A glutamate on a helix, with a tyrosine one turn before it and another glutamate one turn after, marks the site considered here on an Lrp/AsnC family transcriptional regulator from an unclassified Stenotrophomonas. Beside the helix lie strands carrying leucines and aspartates, and a loop carrying a tryptophan. The binder is a nanobody (VHH). Nothing here has been assayed: the structures and all effects on binding are a model's predictions.

Target sequence: MSLVMVLEIESGVTLDNVAQTLRTLEATIDRNRFIRGGLLPGSKCGFGLKVHPVSVPVRTRHVHVEWEVGLTMTFHFRAAYMLDSLTDIYALIELFAEQHRHRFVLSFQYERVYAVRDEAGLDLVWKIS

Starting nanobody: EVQLVESGGGLVQPGGSLRLSCAASGRNFNFLVMAWYRQAPGKGRELVAGIYFSGRTYYADSVKGRFTISRDNAKNTLYLQMNSLRPEDTAVYYCAASTKVYSGGGLWNVENMDYWGQGTLVTVSS

The two are predicted to dock like this:
Amino acid sequence: MSLVMVLEIESGVTLDNVAQTLRTLEATIDRNRFIRGGLLPGSKCGFGLKVHPVSVPVRTRHVHVEWEVGLTMTFHFRAAYMLDSLTDIYALIELFAEQHRHRFVLSFQYERVYAVRDEAGLDLVWKIS
Amino acid sequence: EVQLVESGGGLVQPGGSLRLSCAASGRNFNFLVMAWYRQAPGKGRELVAGIYFSGRTYYADSVKGRFTISRDNAKNTLYLQMNSLRPEDTAVYYCAASTKVYSGGGLWNVENMDYWGQGTLVTVSS
Repeated sequence: MSLVMVLEIESGVTLDNVAQTLRTLEATIDRNRFIRGGLLPGSKCGFGLKVHPVSVPVRTRHVHVEWEVGLTMTFHFRAAYMLDSLTDIYALIELFAEQHRHRFVLSFQYERVYAVRDEAGLDLVWKIS
Repeated sequence: EVQLVESGGGLVQPGGSLRLSCAASGRNFNFLVMAWYRQAPGKGRELVAGIYFSGRTYYADSVKGRFTISRDNAKNTLYLQMNSLRPEDTAVYYCAASTKVYSGGGLWNVENMDYWGQGTLVTVSS
């Protein structure tokens, strides 16, 4: 069973910004593999990038923000590797938030919010009701 | 309500080792960051080590190479392996956690941790 996580990043973000974070992630993980082959190092999690030449609204359900999306990352993984894949994805967004100022939303398939970055910082919003 | 409960403190000789544990309880709840702080008599509370949900770590210079922080996200448990202990490591050790990383201040500042344990005493003495 294949699962998809989505990262929507505020307009103004560049491919170079994301590439910087991916290089840092590669350097902090004890693996001899190149991330730029579309795989995250620890989990064999595939990812794709979509640049939005004209920014678009945040698509994630129930998220109401004034900023618009300039770049979308999608992460594809098998359900059996969900924990490992989430670990890599969280390492990526933690590093991105340290390196860059852009706001973002991480969600499961645009439906359930997992993390939000705003002006106040990074918040892991999937917690108890 | 979230509760953090430390264990594993005690008396140990210099050069010895201890492993601290911190069990987090609460409803289906994961922390973005967890950390160990310590407070020696007459001193302020200081960061020992921190760890993100992803497993990325940070260490105070005074403990680098001697202490190892780790977490088990499935068990919602935080650990501190303390090796080569010195008398200067004597302190009450506190587990702390937050679901947030705040901008504009040091991530590991005491005021940025939302949840705290009650502390466990570590004494390093001959």

Residues are numbered sequentially along each chain, without an antibody numbering scheme. At the start, the nanobody's CDR2 faces the target helix around Glu94, its CDR1 rests on target Leu122, Leu124, Trp126 and Lys127, and its CDR3 pairs backbone to backbone with target Ala120 and Leu122. Each design makes one substitution in the incumbent, the best nanobody so far, and is compared with it.

Changing serine 54 to aspartate in CDR2 is strongly disfavored by the calculation. The serine fits against target Tyr90 and Ala91 and hydrogen-bonds to Glu94 through both its backbone and its hydroxyl. The variant cannot be placed reliably, but a carboxylate here would presumably replace a hydrogen-bond donor with a charge that repels Glu94.

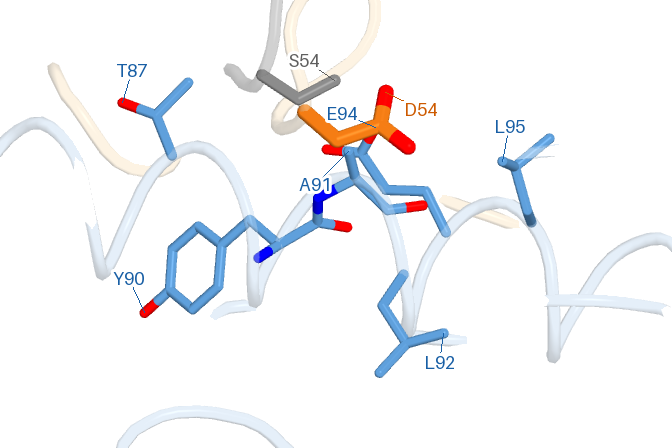
Serine 54 (gray) to aspartate (orange), with the variant laid onto the incumbent's pose near target Tyr90, Ala91 and Glu94 (blue). Dashes in these pictures mark polar contacts in a single prediction; the text follows the consensus of the predictions, so the two can differ.

The calculation disfavors serine 54 to lysine. A positive charge might seem a match for target Glu94, yet no dependable pose emerges. A likely reading is that a position so close to the helix suits a short hydroxyl and leaves little room for a long side chain.

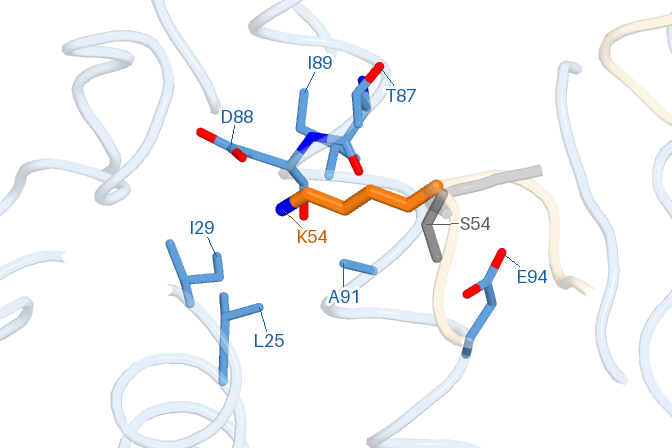
Serine 54 to lysine, overlaid on the incumbent's pose, with target Thr87, Asp88, Ala91 and Glu94.

In CDR1, asparagine 28 to aspartate is heavily disfavored. The asparagine only grazes target Lys127, and the variant's placement is uncertain. An acid near a lysine looks reasonable, so the contacts do not explain this result.

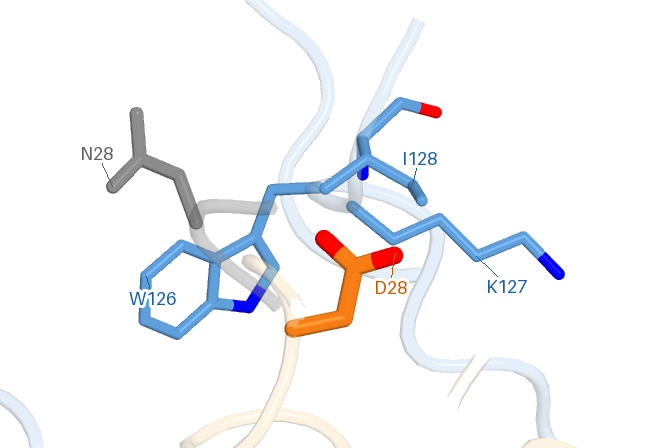
Asparagine 28 to aspartate, overlaid on the incumbent's pose, beside target Trp126, Lys127 and Ile128.

Threonine 99 to lysine, in CDR3, is favored by the calculation, and this design becomes the incumbent. The threonine brushes target Leu122, Asp123 and Leu124, while the lysine makes equally light contact with Leu122 and Asp123. Its positive charge may suit this acidic surface, although no salt bridge appears to support that inference.

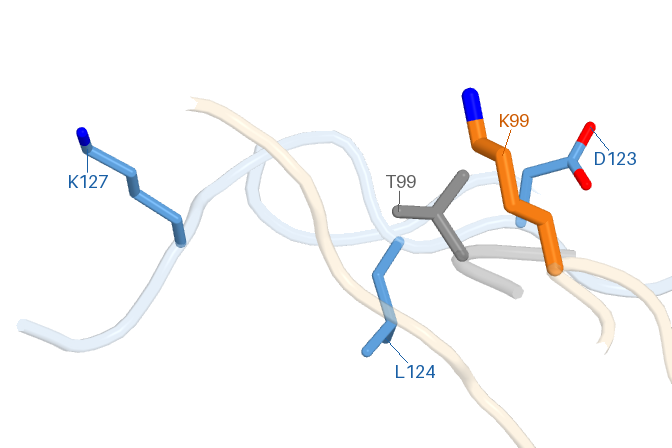
Threonine 99 to lysine, with target Asp123, Leu124 and Lys127.

With Lys99 in the nanobody, asparagine 28 to aspartate is neither favored nor disfavored, and it is not carried forward. The asparagine has no persistent target contact in this background, whereas the aspartate lies against target Lys127 and forms a salt bridge. A pair at the rim of an interface may gain little over contact with water. The same substitution can evidently fare very differently in closely related backgrounds.

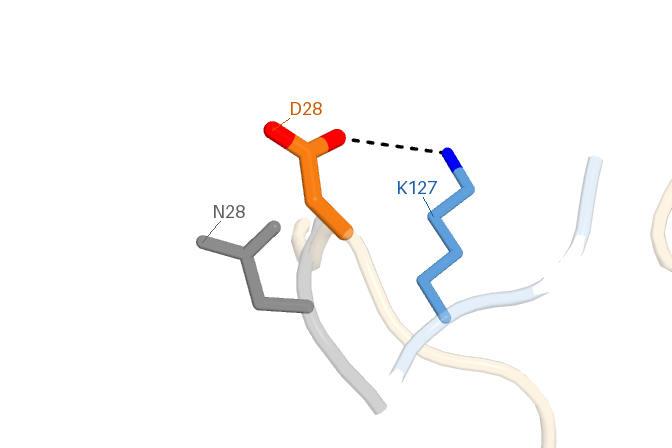
Asparagine 28 to aspartate in the Lys99 nanobody, with target Lys127.

The design with serine 54 to arginine is strongly disfavored. The serine's close fit against target Tyr90 and Ala91, with its hydrogen bonds to Glu94, gives way to a complex with no trustworthy arrangement. Since aspartate, lysine and arginine all lose to serine, small size and hydrogen-bond geometry probably matter more here than the sign of the charge.

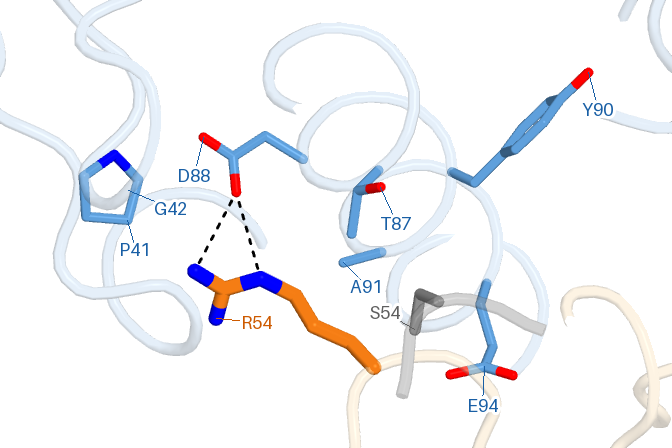
Serine 54 to arginine, with target Thr87, Asp88, Tyr90, Ala91 and Glu94.

Tyrosine 52 to glutamate, in CDR2, is disfavored by a wide margin. The tyrosine ring lies across target Glu94 and Glu98, and its hydroxyl bonds to Glu98. The variant has no reliable pose, plausibly because it removes both ring and donor and brings an acid up to an already acidic stretch of helix.

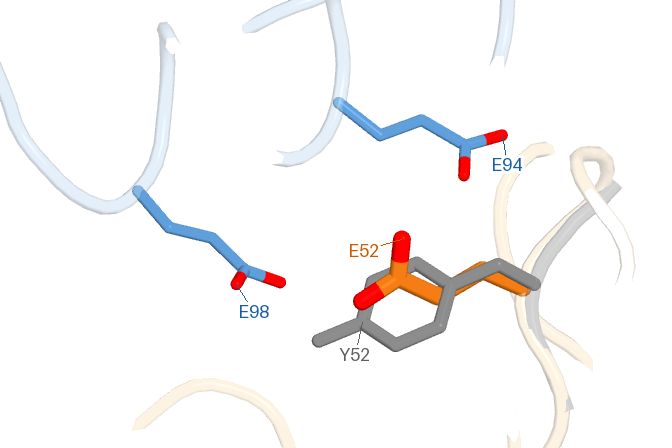
Tyrosine 52 to glutamate, overlaid on the incumbent's pose, facing target Glu94 and Glu98.

The calculation favors leucine 107 to serine in CDR3, so Ser107 joins Lys99 in the incumbent. The leucine makes no lasting contact with the target, and the serine only just reaches target Glu98. The clearer changes lie elsewhere: nanobody Lys100 gains a salt bridge to target Asp123, nanobody Leu32 meets that same aspartate, and nanobody Val101 settles against target Glu98. Replacing an unused hydrophobic side chain with a small polar one may let the loop seat better.

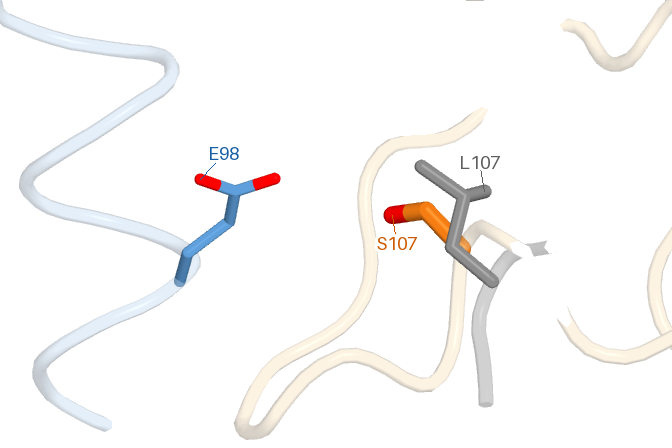
Leucine 107 to serine, with target Glu98.

Changing tyrosine 52 to threonine is disfavored. The threonine hydrogen-bonds to target Glu94, and nanobody Tyr58 picks up a hydrogen bond to target Glu98, but the ring that covered these glutamates is gone. Taken with the glutamate variant, this suggests that position 52 needs the reach and flat surface of tyrosine as well as its hydroxyl.

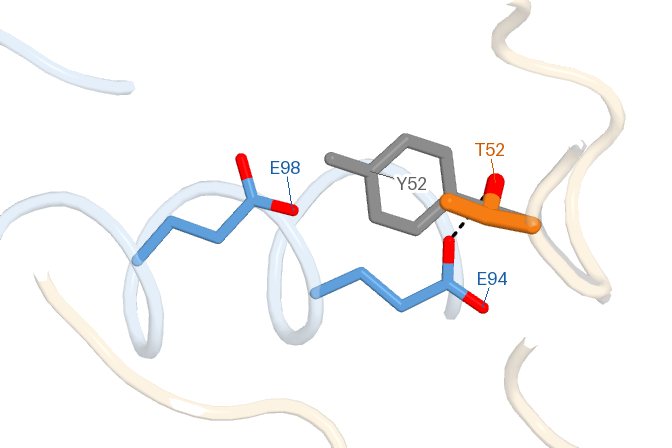
Tyrosine 52 to threonine, with target Glu94 and Glu98.

Next along CDR2, phenylalanine 53 to arginine is sharply disfavored by the calculation. The phenylalanine nestles among target Tyr90, Leu124 and Ile128, with its backbone hydrogen-bonded to Glu94. The variant adopts a different pose, in which the arginine touches target Val125 and forms a salt bridge and a backbone hydrogen bond with Asp123. The hydrophobic patch between helix and strand seems a poor home for a charge, and the new polar contacts apparently do not compensate for leaving it.

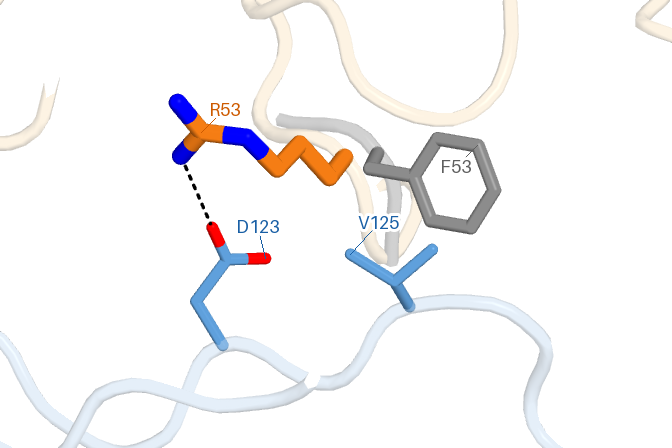
Phenylalanine 53 to arginine, with the incumbent laid onto the variant's pose beside target Asp123 and Val125.

Leucine 32 to proline, in CDR1, is favored and enters the incumbent alongside Lys99 and Ser107. The leucine touches target Leu122, Asp123 and Leu124, whereas the proline keeps only Leu124. Meanwhile, nanobody Lys100 gains a salt bridge to target Asp118 and comes to rest on Ala120 and Gly121. The compact ring may leave CDR3 room to approach this turn of the target, and it may also stiffen CDR1.

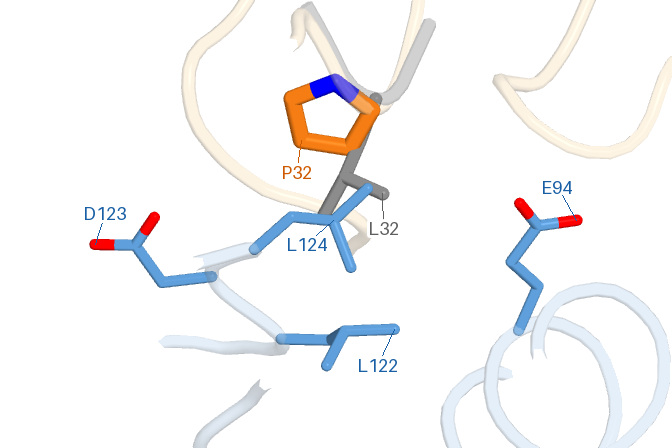
Leucine 32 to proline, with target Glu94, Leu122, Asp123 and Leu124.

The calculation disfavors proline 32 to isoleucine. The isoleucine reaches target Glu94 and Leu122 in addition to Leu124, but nanobody Lys100 loses contact with target Gly121 and Leu122, and nanobody Tyr102 leaves target Ala120. Extra contact at position 32 appears to come at the expense of CDR3.

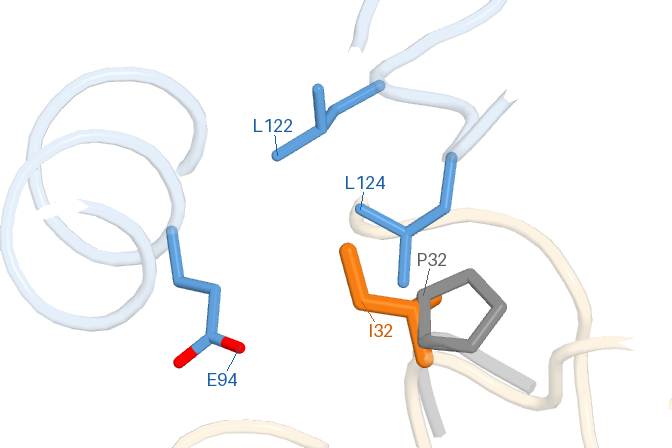
Proline 32 to isoleucine, with target Glu94, Leu122 and Leu124.

Proline 32 to tyrosine is strongly disfavored. Where the proline rests on target Leu124, the tyrosine finds no consistent partner, and nanobody Lys100 loses its salt bridge to target Asp118 along with its contact with Gly121 and Leu122. Leucine, isoleucine and tyrosine all rank below proline, which fits the idea that bulk here disturbs the seating of CDR3.

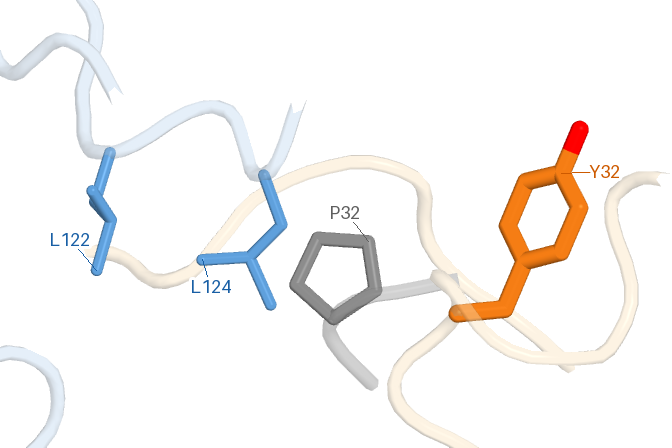
Proline 32 to tyrosine, with target Leu122 and Leu124.

For valine 101 to isoleucine, in CDR3, the calculation shows no real preference, and the incumbent keeps valine. Both residues lie against target Leu122 and pair with its backbone, while the contact on the target helix moves from Glu98 to Glu94. Nanobody Ser103 gains hydrogen bonds to the backbone of target Glu119 and Ala120, and nanobody Asn30 reaches target Leu124. In exchange, nanobody Tyr102 leaves target Ala120 and nanobody Gly104 loses its backbone bond to target Glu98. The gains and losses seem to cancel.

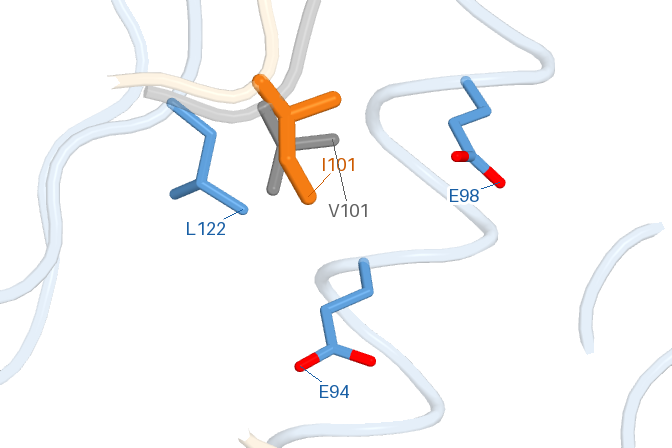
Valine 101 to isoleucine, with target Glu94, Glu98 and Leu122.

In CDR2, arginine 56 to tryptophan is heavily disfavored by the calculation. The arginine runs along target Ala91 and Leu95 and forms salt bridges with Glu94 and Glu98. The tryptophan keeps the nonpolar contacts and adds target Thr24 and Leu25, but cannot pair with the charges. Nanobody Tyr52 and Val101 also lose their packing against target Glu98, and the bridge from nanobody Lys100 to target Asp118 disappears. Added hydrophobic surface seems a poor trade for charge pairing on this helix.

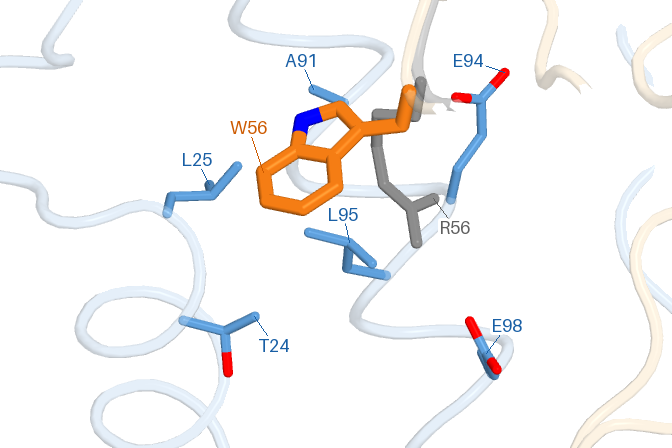
Arginine 56 to tryptophan, with target Thr24, Leu25, Ala91, Glu94, Leu95 and Glu98.

Asparagine 30 to arginine, in CDR1, comes out about level with the incumbent and is not retained. Both side chains lean on target Trp126, and the arginine adds hydrogen bonds to target Tyr90 and the backbone of Val125. Those bonds may only repay the cost of ordering a long, flexible side chain and stripping water from it.

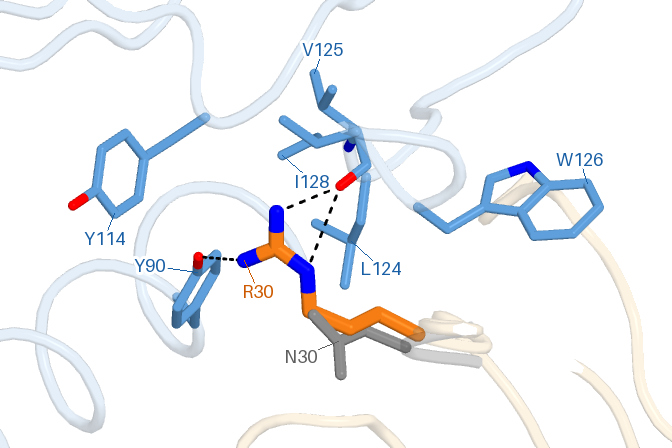
Asparagine 30 to arginine, with target Tyr90, Val125 and Trp126.

The calculation is essentially indifferent to phenylalanine 53 to tyrosine, so phenylalanine stays. Either ring sits against target Tyr90 and Leu124 with the backbone bond to Glu94 intact, and the variant also brings nanobody Asn30 onto target Leu124. In contrast to arginine, tyrosine preserves the aromatic ring, which is probably what this patch responds to.

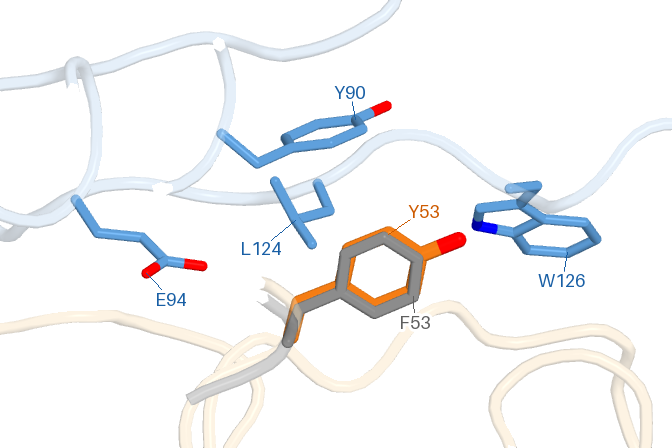
Phenylalanine 53 to tyrosine, with target Tyr90, Glu94, Leu124 and Trp126.

The best design of the series combines leucine 32 to proline, threonine 99 to lysine and leucine 107 to serine. The calculation favors it strongly over the starting nanobody, and its interface is predicted with confidence.

Final nanobody: EVQLVESGGGLVQPGGSLRLSCAASGRNFNFPVMAWYRQAPGKGRELVAGIYFSGRTYYADSVKGRFTISRDNAKNTLYLQMNSLRPEDTAVYYCAASKKVYSGGGSWNVENMDYWGQGTLVTVSS

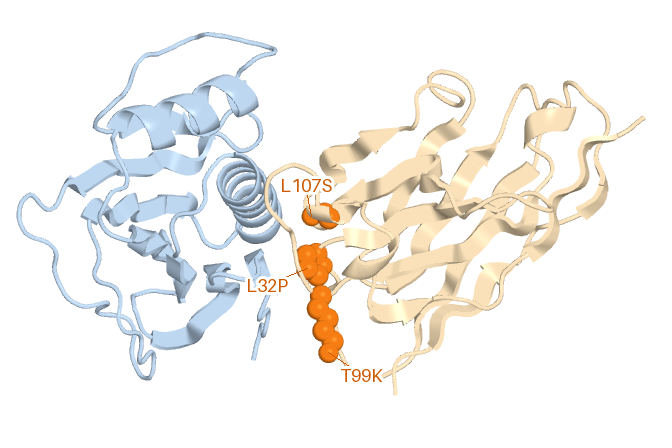
The whole final complex, with the target in pale blue, the nanobody in pale orange and its substituted side chains Pro32, Lys99 and Ser107 as orange spheres.

Against this target, the predictions favor a CDR2 that complements the acidic helix. That means a small hydroxyl at position 54 for target Glu94, a tyrosine at 52 to cover the glutamates and bond to target Glu98, and an arginine at 56 to pair with their charges. Position 53 calls for an aromatic ring, either phenylalanine or tyrosine, against target Tyr90 and Leu124.

Along the target's strands, the favored arrangement has nanobody Lys100 reaching target Asp118, and valine or isoleucine at 101 pairing with the backbone of target Leu122. Nanobody Tyr102 on target Ala120 and the backbone of nanobody Gly104 on target Glu98 complete the CDR3 contact. A compact proline at 32, lysine at 99 and serine at 107 are preferred despite little direct contact, perhaps because they help that loop settle.

The predictions argue against charged replacements at 54, an acid or a short side chain at 52, arginine at 53, bulk at 32, and trading the charge at 56 for a large ring. New polar contacts from rim positions 28 and 30 bring no predicted gain in binding, so an added contact is best weighed together with what happens across the rest of the interface.